A single arginine stood out on this site, the only positively charged side chain on a surface otherwise made of acidic, nonpolar and small polar residues. It belonged to the RNA-binding protein HI_1333 of Haemophilus influenzae, the target of a 126-residue nanobody. Every structure and binding outcome here came from computation, not experiment.

Target sequence: MTTLSTKQKQFLKGLAHHLNPVVMLGGNGLTEGVLAEIENALNHHELIKVKVAGADRETKQLIINAIVRETKAAQVQTIGHILVLYRPSEEAKIQLPRK

Starting nanobody: EVQLVESGGGLVQPGGSLRLSCAASGRTSSIWQMAWFRQAPGQEREFVAGIIWLGGSTLYADSVRGRFTNSRDNSKNTLYLQMNSLRAEDTAVYYCAAARAISRNLLPNPEQYSYWGQGTLVTVSS

Predicted complex (target, then binder):
């Protein structure tokens, strides 16, 4: 599981501000295919936005919890329907500030 | 890896009752929906009943609504199918399936299930 300090989260929020979602969930919810897309996106970009649309508040929370559990990514931020995830790759493309 | 083992099939007279069990083992914490499917000779596999593990949301095929009931024992990771008022047309091999999916729209779709049991035969005959 990826653990981030407050400073590290603020840094990542700043980097994520201008990003567009790279994975979008619709009415079909969270599927194995969607989860695979998220895994691939995390491996390539380390910091991504996922749009969780088409679900009520309770279902949205279940989906978010499942994504975080399965990917072991850090939940940087959730605003409306946008989930911001960070997981370092082997290449460590993003350099986090010290804690 | 998840393993599913069905049990409880058998021969029963029309109007009778039977309870099927599906025991899940292995990495079961990532299973978010489970379902029963059935297949009669010469026919495609058809959806019977399904459940989203979290929240307990259920869906039944029209042909079994009111007669069949899904239930779950979380302590044993076991899914049950209570079948009442059985008819000859309920004769089939019944399969348990499990998936990492969260959506009622996907419960009836066999393509969304990655884990399948071996099946248990139910025969409804005089």
């Amino acid at each position: 599981m990826t653990t981030l300090s407050t400073k590290q989260k603020q840094f990542l929020k700043g980097l994520a501000h201008h990003l567009n979602p790279v994975v979008m969930l619709g009415g079909n919810g969270l599927t194995e295919g969607v989860l695979a897309e998220i895994e691939n996106a995390l491996n390539h970009h380390e910091l991504i936005k996922v749009k969780v649309a088409g679900a009520d508040r309770e279902t949205k929370q279940l989906i978010i919890n499942a994504i975080v559990r399965e990917t072991k990514a850090a939940q940087v931020q959730t605003i409306g329907h946008i989930l911001v995830l960070y997981r370092p790759s082997e290449e460590a493309k993003i350099q986090l500030p010290r804690k | 890896e998840v393993q599913l083992v069905e049990s409880g099939g058998g021969l029963v007279q029309p109007g009778g009752s039977l309870r099927l069990s599906c025991a899940a083992s292995g990495r079961t914490s990532s299973i978010w929906q489970m379902a029963w499917f059935r297949q009669a000779p010469g026919q495609e596999r058809e959806f019977v009943a399904g459940i989203i593990w979290l929240g307990g949301s259920t869906l039944y095929a029209d042909s079994v609504r009111g007669r069949f009931t899904n239930s779950r024992d979380n302590s044993k990771n076991t899914l049950y199918l209570q079948m009442n008022s059985l008819r000859a047309e309920d004769t089939a091999v019944y399969y348990c399936a499990a998936a990492r999916a969260i959506s009622r729209n996907l419960l009836p779709n066999p393509e969304q299930y990655s884990y399948w049991g071996q099946g248990t035969l139910v025969t409804v005959s005089s």

Residues were numbered sequentially along each chain, not by an antibody scheme. In the starting model, the binder's CDR1 loop laid Trp32 against the target's Leu30, Leu35, Ala66 and Glu70, while Ser29 used its backbone to hydrogen-bond to that lone arginine, Arg69. In CDR2, Leu54 rested on the target's Leu62. In CDR3, Arg100 formed salt bridges with the target's Glu32 and Glu70, and Ile102 lay against the target's Leu30 and Ile63, its backbone hydrogen-bonded to that of Leu30. The binder's Asn105 and Leu106 met a target loop at Gly27 and Asn28.

## Candidate 1

In this model, W32R/S103H/L106Q appeared to leave the binder much worse at binding the target. No reliable pose emerged. The binder's Trp32 had covered a largely nonpolar patch, which a charged arginine might suit poorly, though the accompanying CDR3 changes could also have been responsible. The starting design was kept.

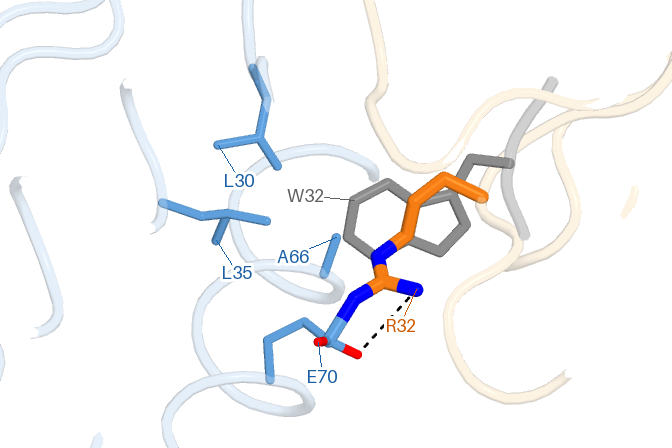
W32R beside the target's Leu30, Leu35, Ala66 and Glu70, with the old side chain gray, the new one orange and target residues blue. Dashes in these pictures mark polar contacts in a single prediction; some don't hold up in repeat predictions, and the text doesn't count them.

## Candidate 2

The L54S/S57I/L106Q variant's predicted grip on the target was far tighter than before. In CDR2, shortening Leu54 to serine gave up most of its contact with the target's Leu62, but Ile57 settled against Leu62 and Glu58, where serine had made no lasting contact. Gln106 only grazed the target's Gly27 and Asn28, and the binder's Arg104 gained a salt bridge to the target's Asp56. Relocated hydrophobic contact and the new charge pair plausibly both helped. This became the best design so far.

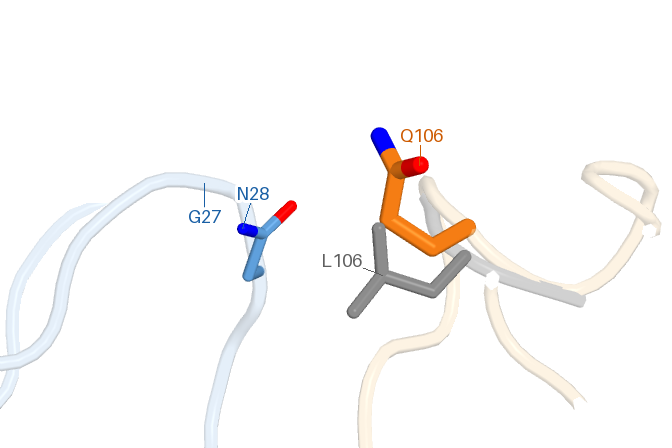
L106Q near the target's Gly27 and Asn28, with the old binder laid onto the new pose.

## Candidate 3

Once G55I/R104F was made, the predicted interaction was severely undermined, and no trustworthy pose remained. Phenylalanine could not replace the binder's Arg104 as a charge partner for the target's Asp56. Isoleucine also added bulk where the binder's Gly55 had skimmed the target's Glu58 and Leu62.

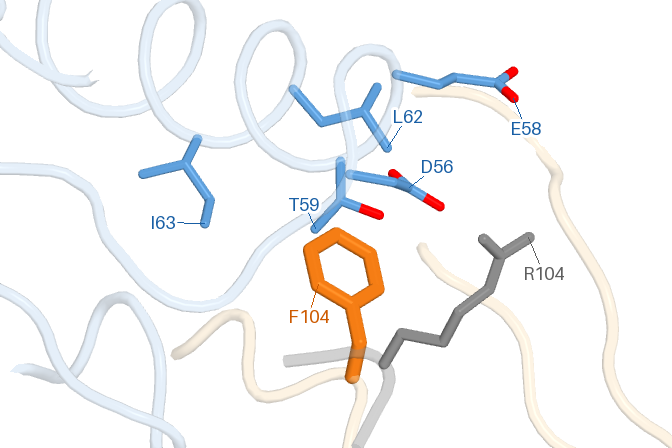
R104F among the target's Asp56, Glu58, Thr59, Leu62 and Ile63.

## Candidate 4

Engineered into the best design so far, A101V/Q112T tightened predicted binding. The binder's Val101 sat against the target's Thr31, which alanine had only brushed, suggesting that the extra methyl groups filled a small space. Thr112 gave up glutamine's faint contact with the target's Asn28. Elsewhere, the binder's Ile52 reached the target's Leu62, while Trp32 left the target's Ala66. Both changes were carried forward.

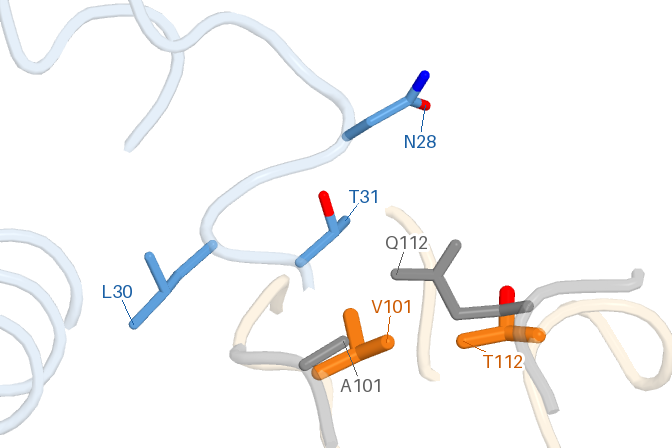
A101V/Q112T with the target's Asn28, Leu30 and Thr31.

## Candidate 5

In this model, G55N/N105Q appeared to leave the binder worse at binding. Both new side chains found contacts, Asn55 on the target's Leu62 and Gln105 on its Gly27. However, the binder's Ile52 and Ile57 both lost Leu62. A polar side chain may have displaced better-suited hydrophobic partners. The pair was dropped.

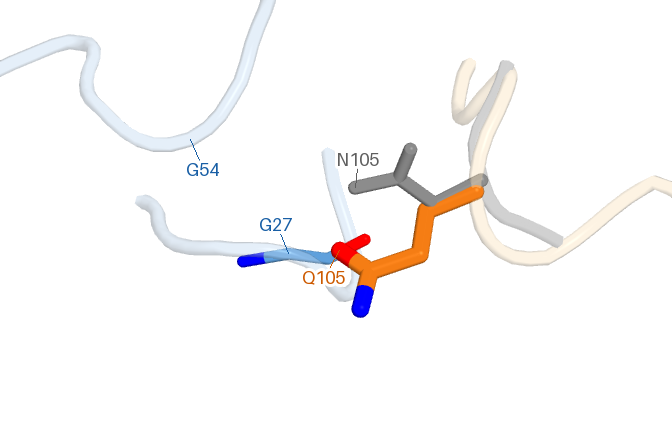
N105Q beside the target's Gly27 and Gly54.

## Candidate 6

The R100G/S103R variant's modelled grip was far looser than before, with no dependable pose. Glycine removed the binder side chain that bridged the target's Glu32 and Glu70. Arginine replaced the binder's small Ser103, which by now hydrogen-bonded to the backbone of the target's Gly27. Either loss could have mattered.

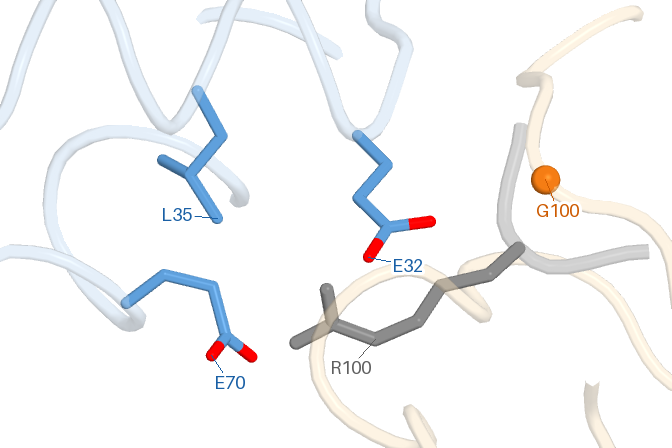
R100G near the target's Glu32, Leu35 and Glu70.

## Candidate 7

Once I52V/S103N was made, the computed interaction was undermined. The local contacts did not explain this: the binder's Val52 still touched the target's Leu62, and Asn103 kept the hydrogen bond to the target's Gly27 while also meeting Asn28. The binder's Ser30 and Trp32 even gained contacts. Its Arg100, however, lost the salt bridge to the target's Glu70, which may have outweighed those gains.

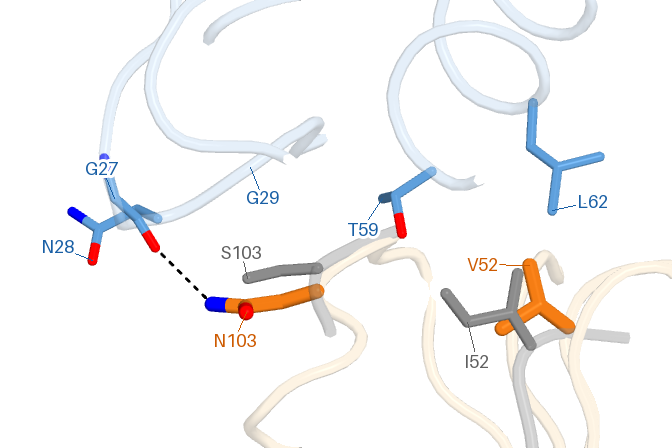
I52V/S103N with the target's Gly27, Asn28, Gly29, Thr59 and Leu62.

## Candidate 8

Introduced into the best design so far, I57K/V101S/I102F greatly loosened predicted binding, and the pose became uncertain. Lysine put a charge where the binder's Ile57 had lain on the target's Leu62 and Glu58, and serine removed valine's nonpolar contact with the target's Thr31. Phenylalanine may have been too large for the spot that the binder's Ile102 occupied by the target's Leu30 and Ile63.

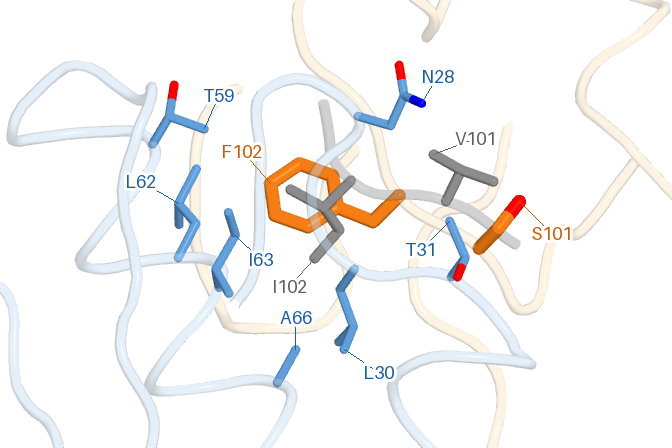
V101S/I102F among the target's Asn28, Leu30, Thr31, Thr59, Leu62, Ile63 and Ala66.

## Candidate 9

In this model, I52N/R100Y/N105Y appeared to leave the binder much worse at binding, without a credible pose. The binder's Tyr100 had no positive charge for the target's Glu32 and Glu70, and Asn52 offered a polar group to the target's Leu62. Tyr105 added a large ring near the target's Gly27. Their effects could not be separated.

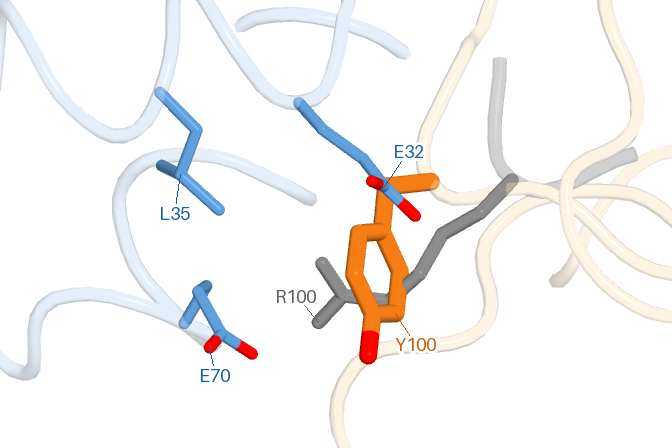
R100Y near the target's Glu32, Leu35 and Glu70.

## Candidate 10

The S54D/N105H variant's predicted grip was about as tight as before. The binder's Asp54 formed a salt bridge with the target's Arg69, and Trp32 regained the target's Leu35. His105, like asparagine, only skimmed the target's Gly27 and Gly54. Charge pairs must repay the cost of shedding water, and this one may merely have broken even. Neither change was kept.

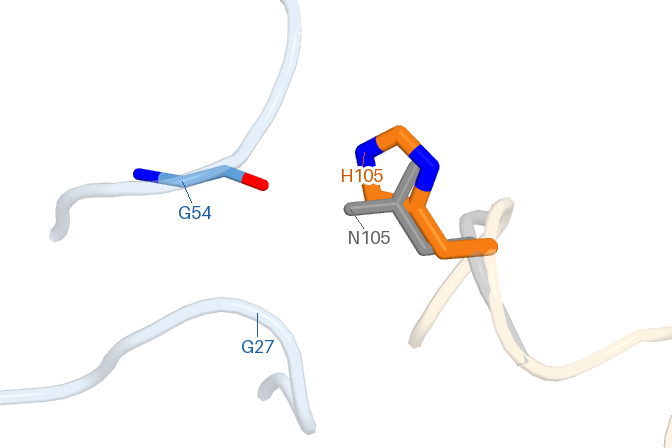
N105H beside the target's Gly27 and Gly54.

## Candidate 11

Once V101W/I102T was made, the modelled interaction was badly undermined, and the binder could not be placed reliably. Tryptophan was far larger than the valine that had fitted against the target's Thr31. Threonine kept the branching of the binder's Ile102 but offered a shorter, more polar side chain to the target's Leu30 and Ile63.

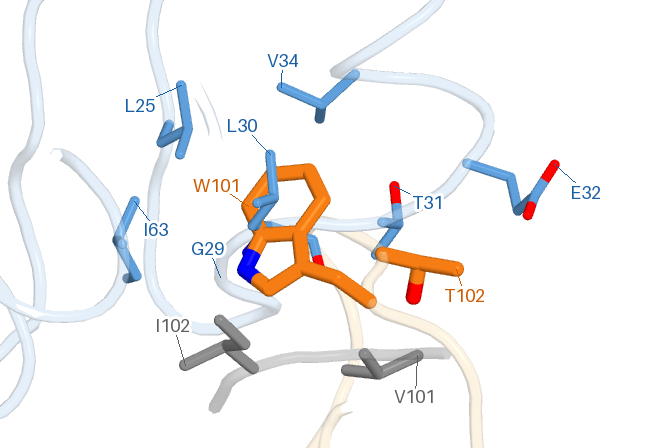
V101W/I102T laid onto the earlier design's pose, among the target's Leu25, Gly29, Leu30, Thr31, Glu32, Val34 and Ile63.

## Candidate 12

Built into the best design so far, G55A/R100Q greatly loosened predicted binding. The binder's Gln100 still lay against the target's Glu32 and formed a backbone hydrogen bond with it, but the salt bridges to Glu32 and Glu70 were gone. Ala55 touched the target's Leu62 while the binder's Ile57 lost it, echoing candidate 5. New contacts elsewhere, including a salt bridge from the binder's Arg104 to the target's Glu58, apparently did not compensate.

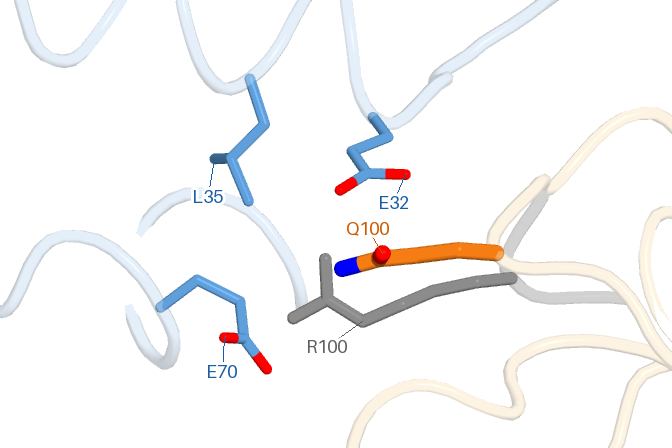
R100Q near the target's Glu32, Leu35 and Glu70.

## Candidate 13

In this model, S103T/Q106L appeared to leave the binder much worse at binding. The binder's Thr103 leaned on the target's Asn28 but lacked serine's hydrogen bond to Gly27, and Leu106 found no stable partner. Although the binder's Trp32 and Trp53 gained contacts, its Arg100 again lost the target's Glu70. Even an added methyl group may have shifted how CDR3 sat.

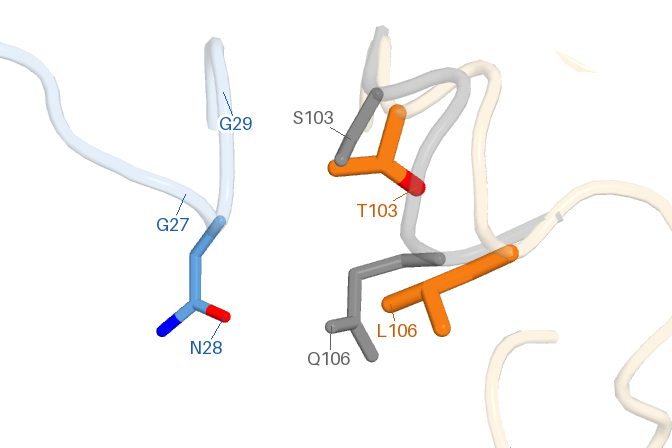
S103T/Q106L beside the target's Gly27, Asn28 and Gly29.

## Candidate 14

The G55V/S103H/R104L variant's computed grip was far looser than before, with no convincing pose. Leucine removed the binder's charge partner for the target's Asp56. Valine and histidine enlarged small binder residues next to the target's Leu62 and Gly27, respectively, so crowding may have contributed.

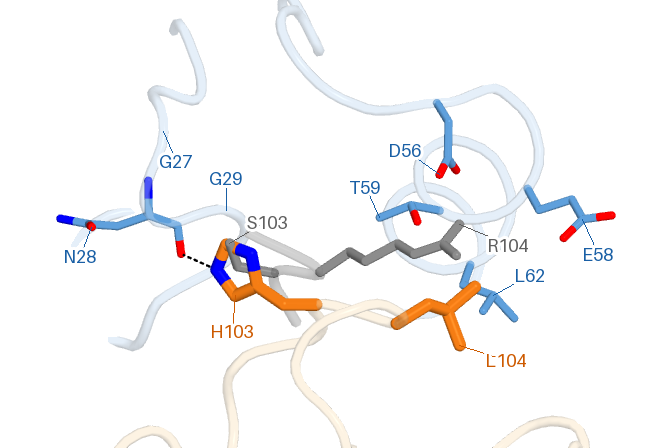
S103H/R104L with the target's Gly27, Asn28, Gly29, Asp56, Glu58, Thr59 and Leu62.

## Candidate 15

Once I102V/S103Y was made, the predicted interaction was severely undermined, and no pose could be trusted. Valine shortened the binder's reach toward the target's Leu30 and Ile63. Tyrosine put a bulky ring where serine had bonded to the backbone of the target's Gly27, probably a close-fitting spot.

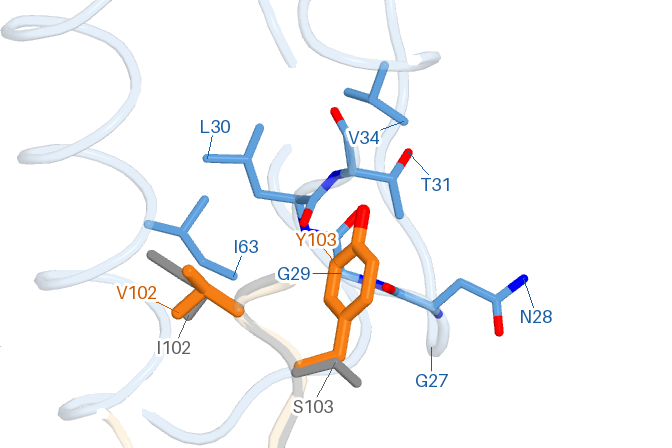
I102V/S103Y laid onto the earlier design's pose, among the target's Gly27, Asn28, Gly29, Leu30, Thr31, Val34 and Ile63.

## Candidate 16

Engineered into the best design so far, S54L/I102L/R104F greatly loosened modelled binding, leaving the pose unresolved. The binder regained its original Leu54, and Leu102 kept isoleucine's size with different branching. Phe104 again left the target's Asp56 without its partner, so this candidate could not show whether either leucine was tolerated.

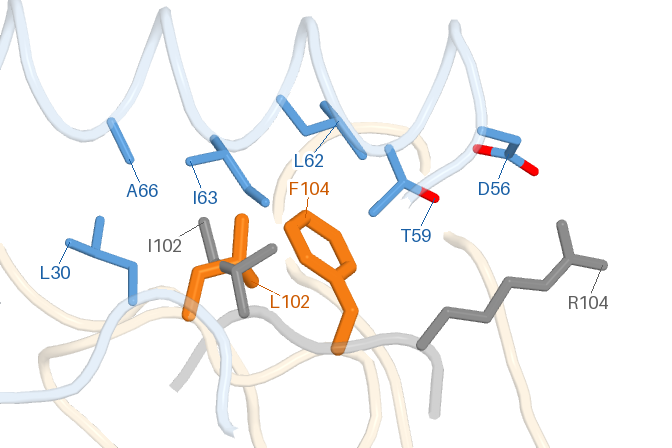
I102L/R104F among the target's Leu30, Asp56, Thr59, Leu62, Ile63 and Ala66.

## Candidate 17

In this model, R104K/N105Q appeared to leave the binder better at binding. The binder's Lys104 kept the salt bridge to the target's Asp56, suggesting that charge mattered more than arginine's shape. The longer Gln105 rested on the target's Gly27, and the binder's Gln106 gained a hydrogen bond to the target's Asn28. N105Q had also been part of candidate 5, which hinted that G55N was the liability there. Both changes were carried forward.

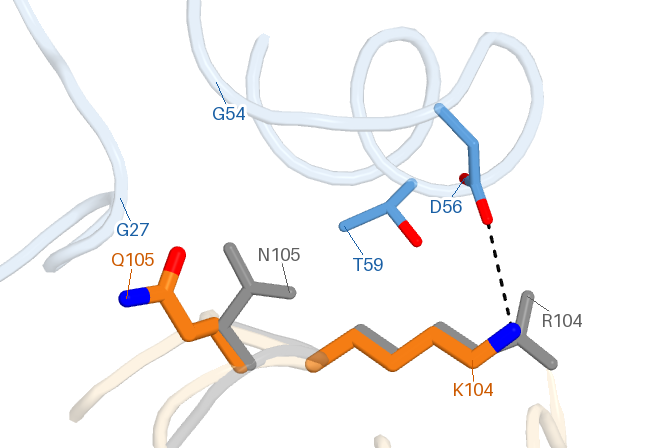
R104K/N105Q with the target's Gly27, Gly54, Asp56 and Thr59.

## Candidate 18

The I102V/Q106F variant's predicted grip was far looser than before, and no reliable pose was found. Phenylalanine could not make the hydrogen bond that the binder's Gln106 had formed with the target's Asn28. Valine again trimmed the side chain facing the target's Leu30 and Ile63, but it was never tested alone.

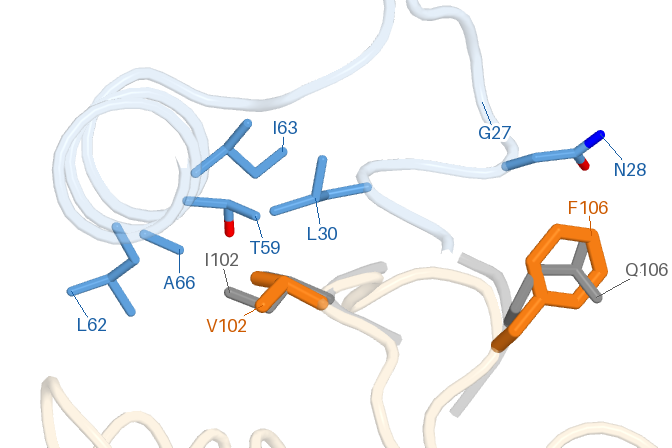
I102V/Q106F among the target's Gly27, Asn28, Leu30, Thr59, Leu62, Ile63 and Ala66.

## What the predictions favored

Candidate 17 was the best design overall. It carried L54S/S57I/A101V/R104K/N105Q/L106Q/Q112T, had a confidently modelled interface, and was predicted to bind far better than the starting nanobody.

Final sequence: EVQLVESGGGLVQPGGSLRLSCAASGRTSSIWQMAWFRQAPGQEREFVAGIIWSGGITLYADSVRGRFTNSRDNSKNTLYLQMNSLRAEDTAVYYCAAARVISKQQLPNPETYSYWGQGTLVTVSS

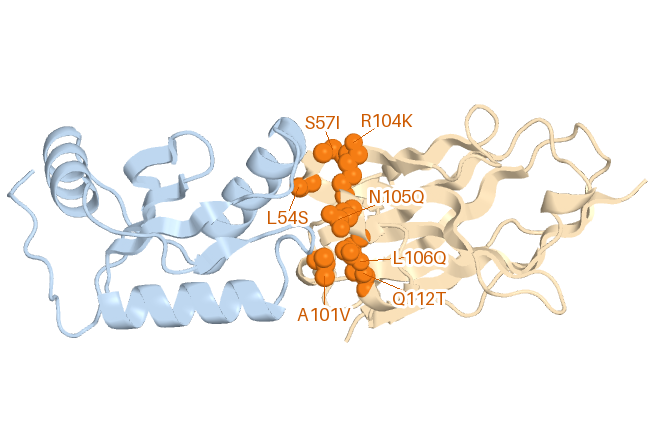
The final complex, with the target pale blue, the binder pale orange and side chains that differ from the start as orange spheres.

Because changes came in groups, each preference was an inference. The predictions favored positive charge at two binder positions: Arg100 for the target's Glu32 and Glu70, and lysine or arginine at 104 for its Asp56. Pairing with the target's Arg69 brought no evident gain.

They also favored well-fitted nonpolar side chains on the binder: Ile102 on the target's Leu30 and Ile63, Val101 on its Thr31, Ile52 and Ile57 on its Leu62, and Trp32 on its Leu30 and Glu70. Along the target's Gly27 and Asn28, they favored polar binder residues, with a small serine at 103 and glutamines at 105 and 106.

The changes to avoid in the binder were removing either positive charge, enlarging Gly55 or Ser103, and replacing Ile102, even with a close relative. Every candidate that did any of these was predicted to bind worse, even when it gained contacts elsewhere.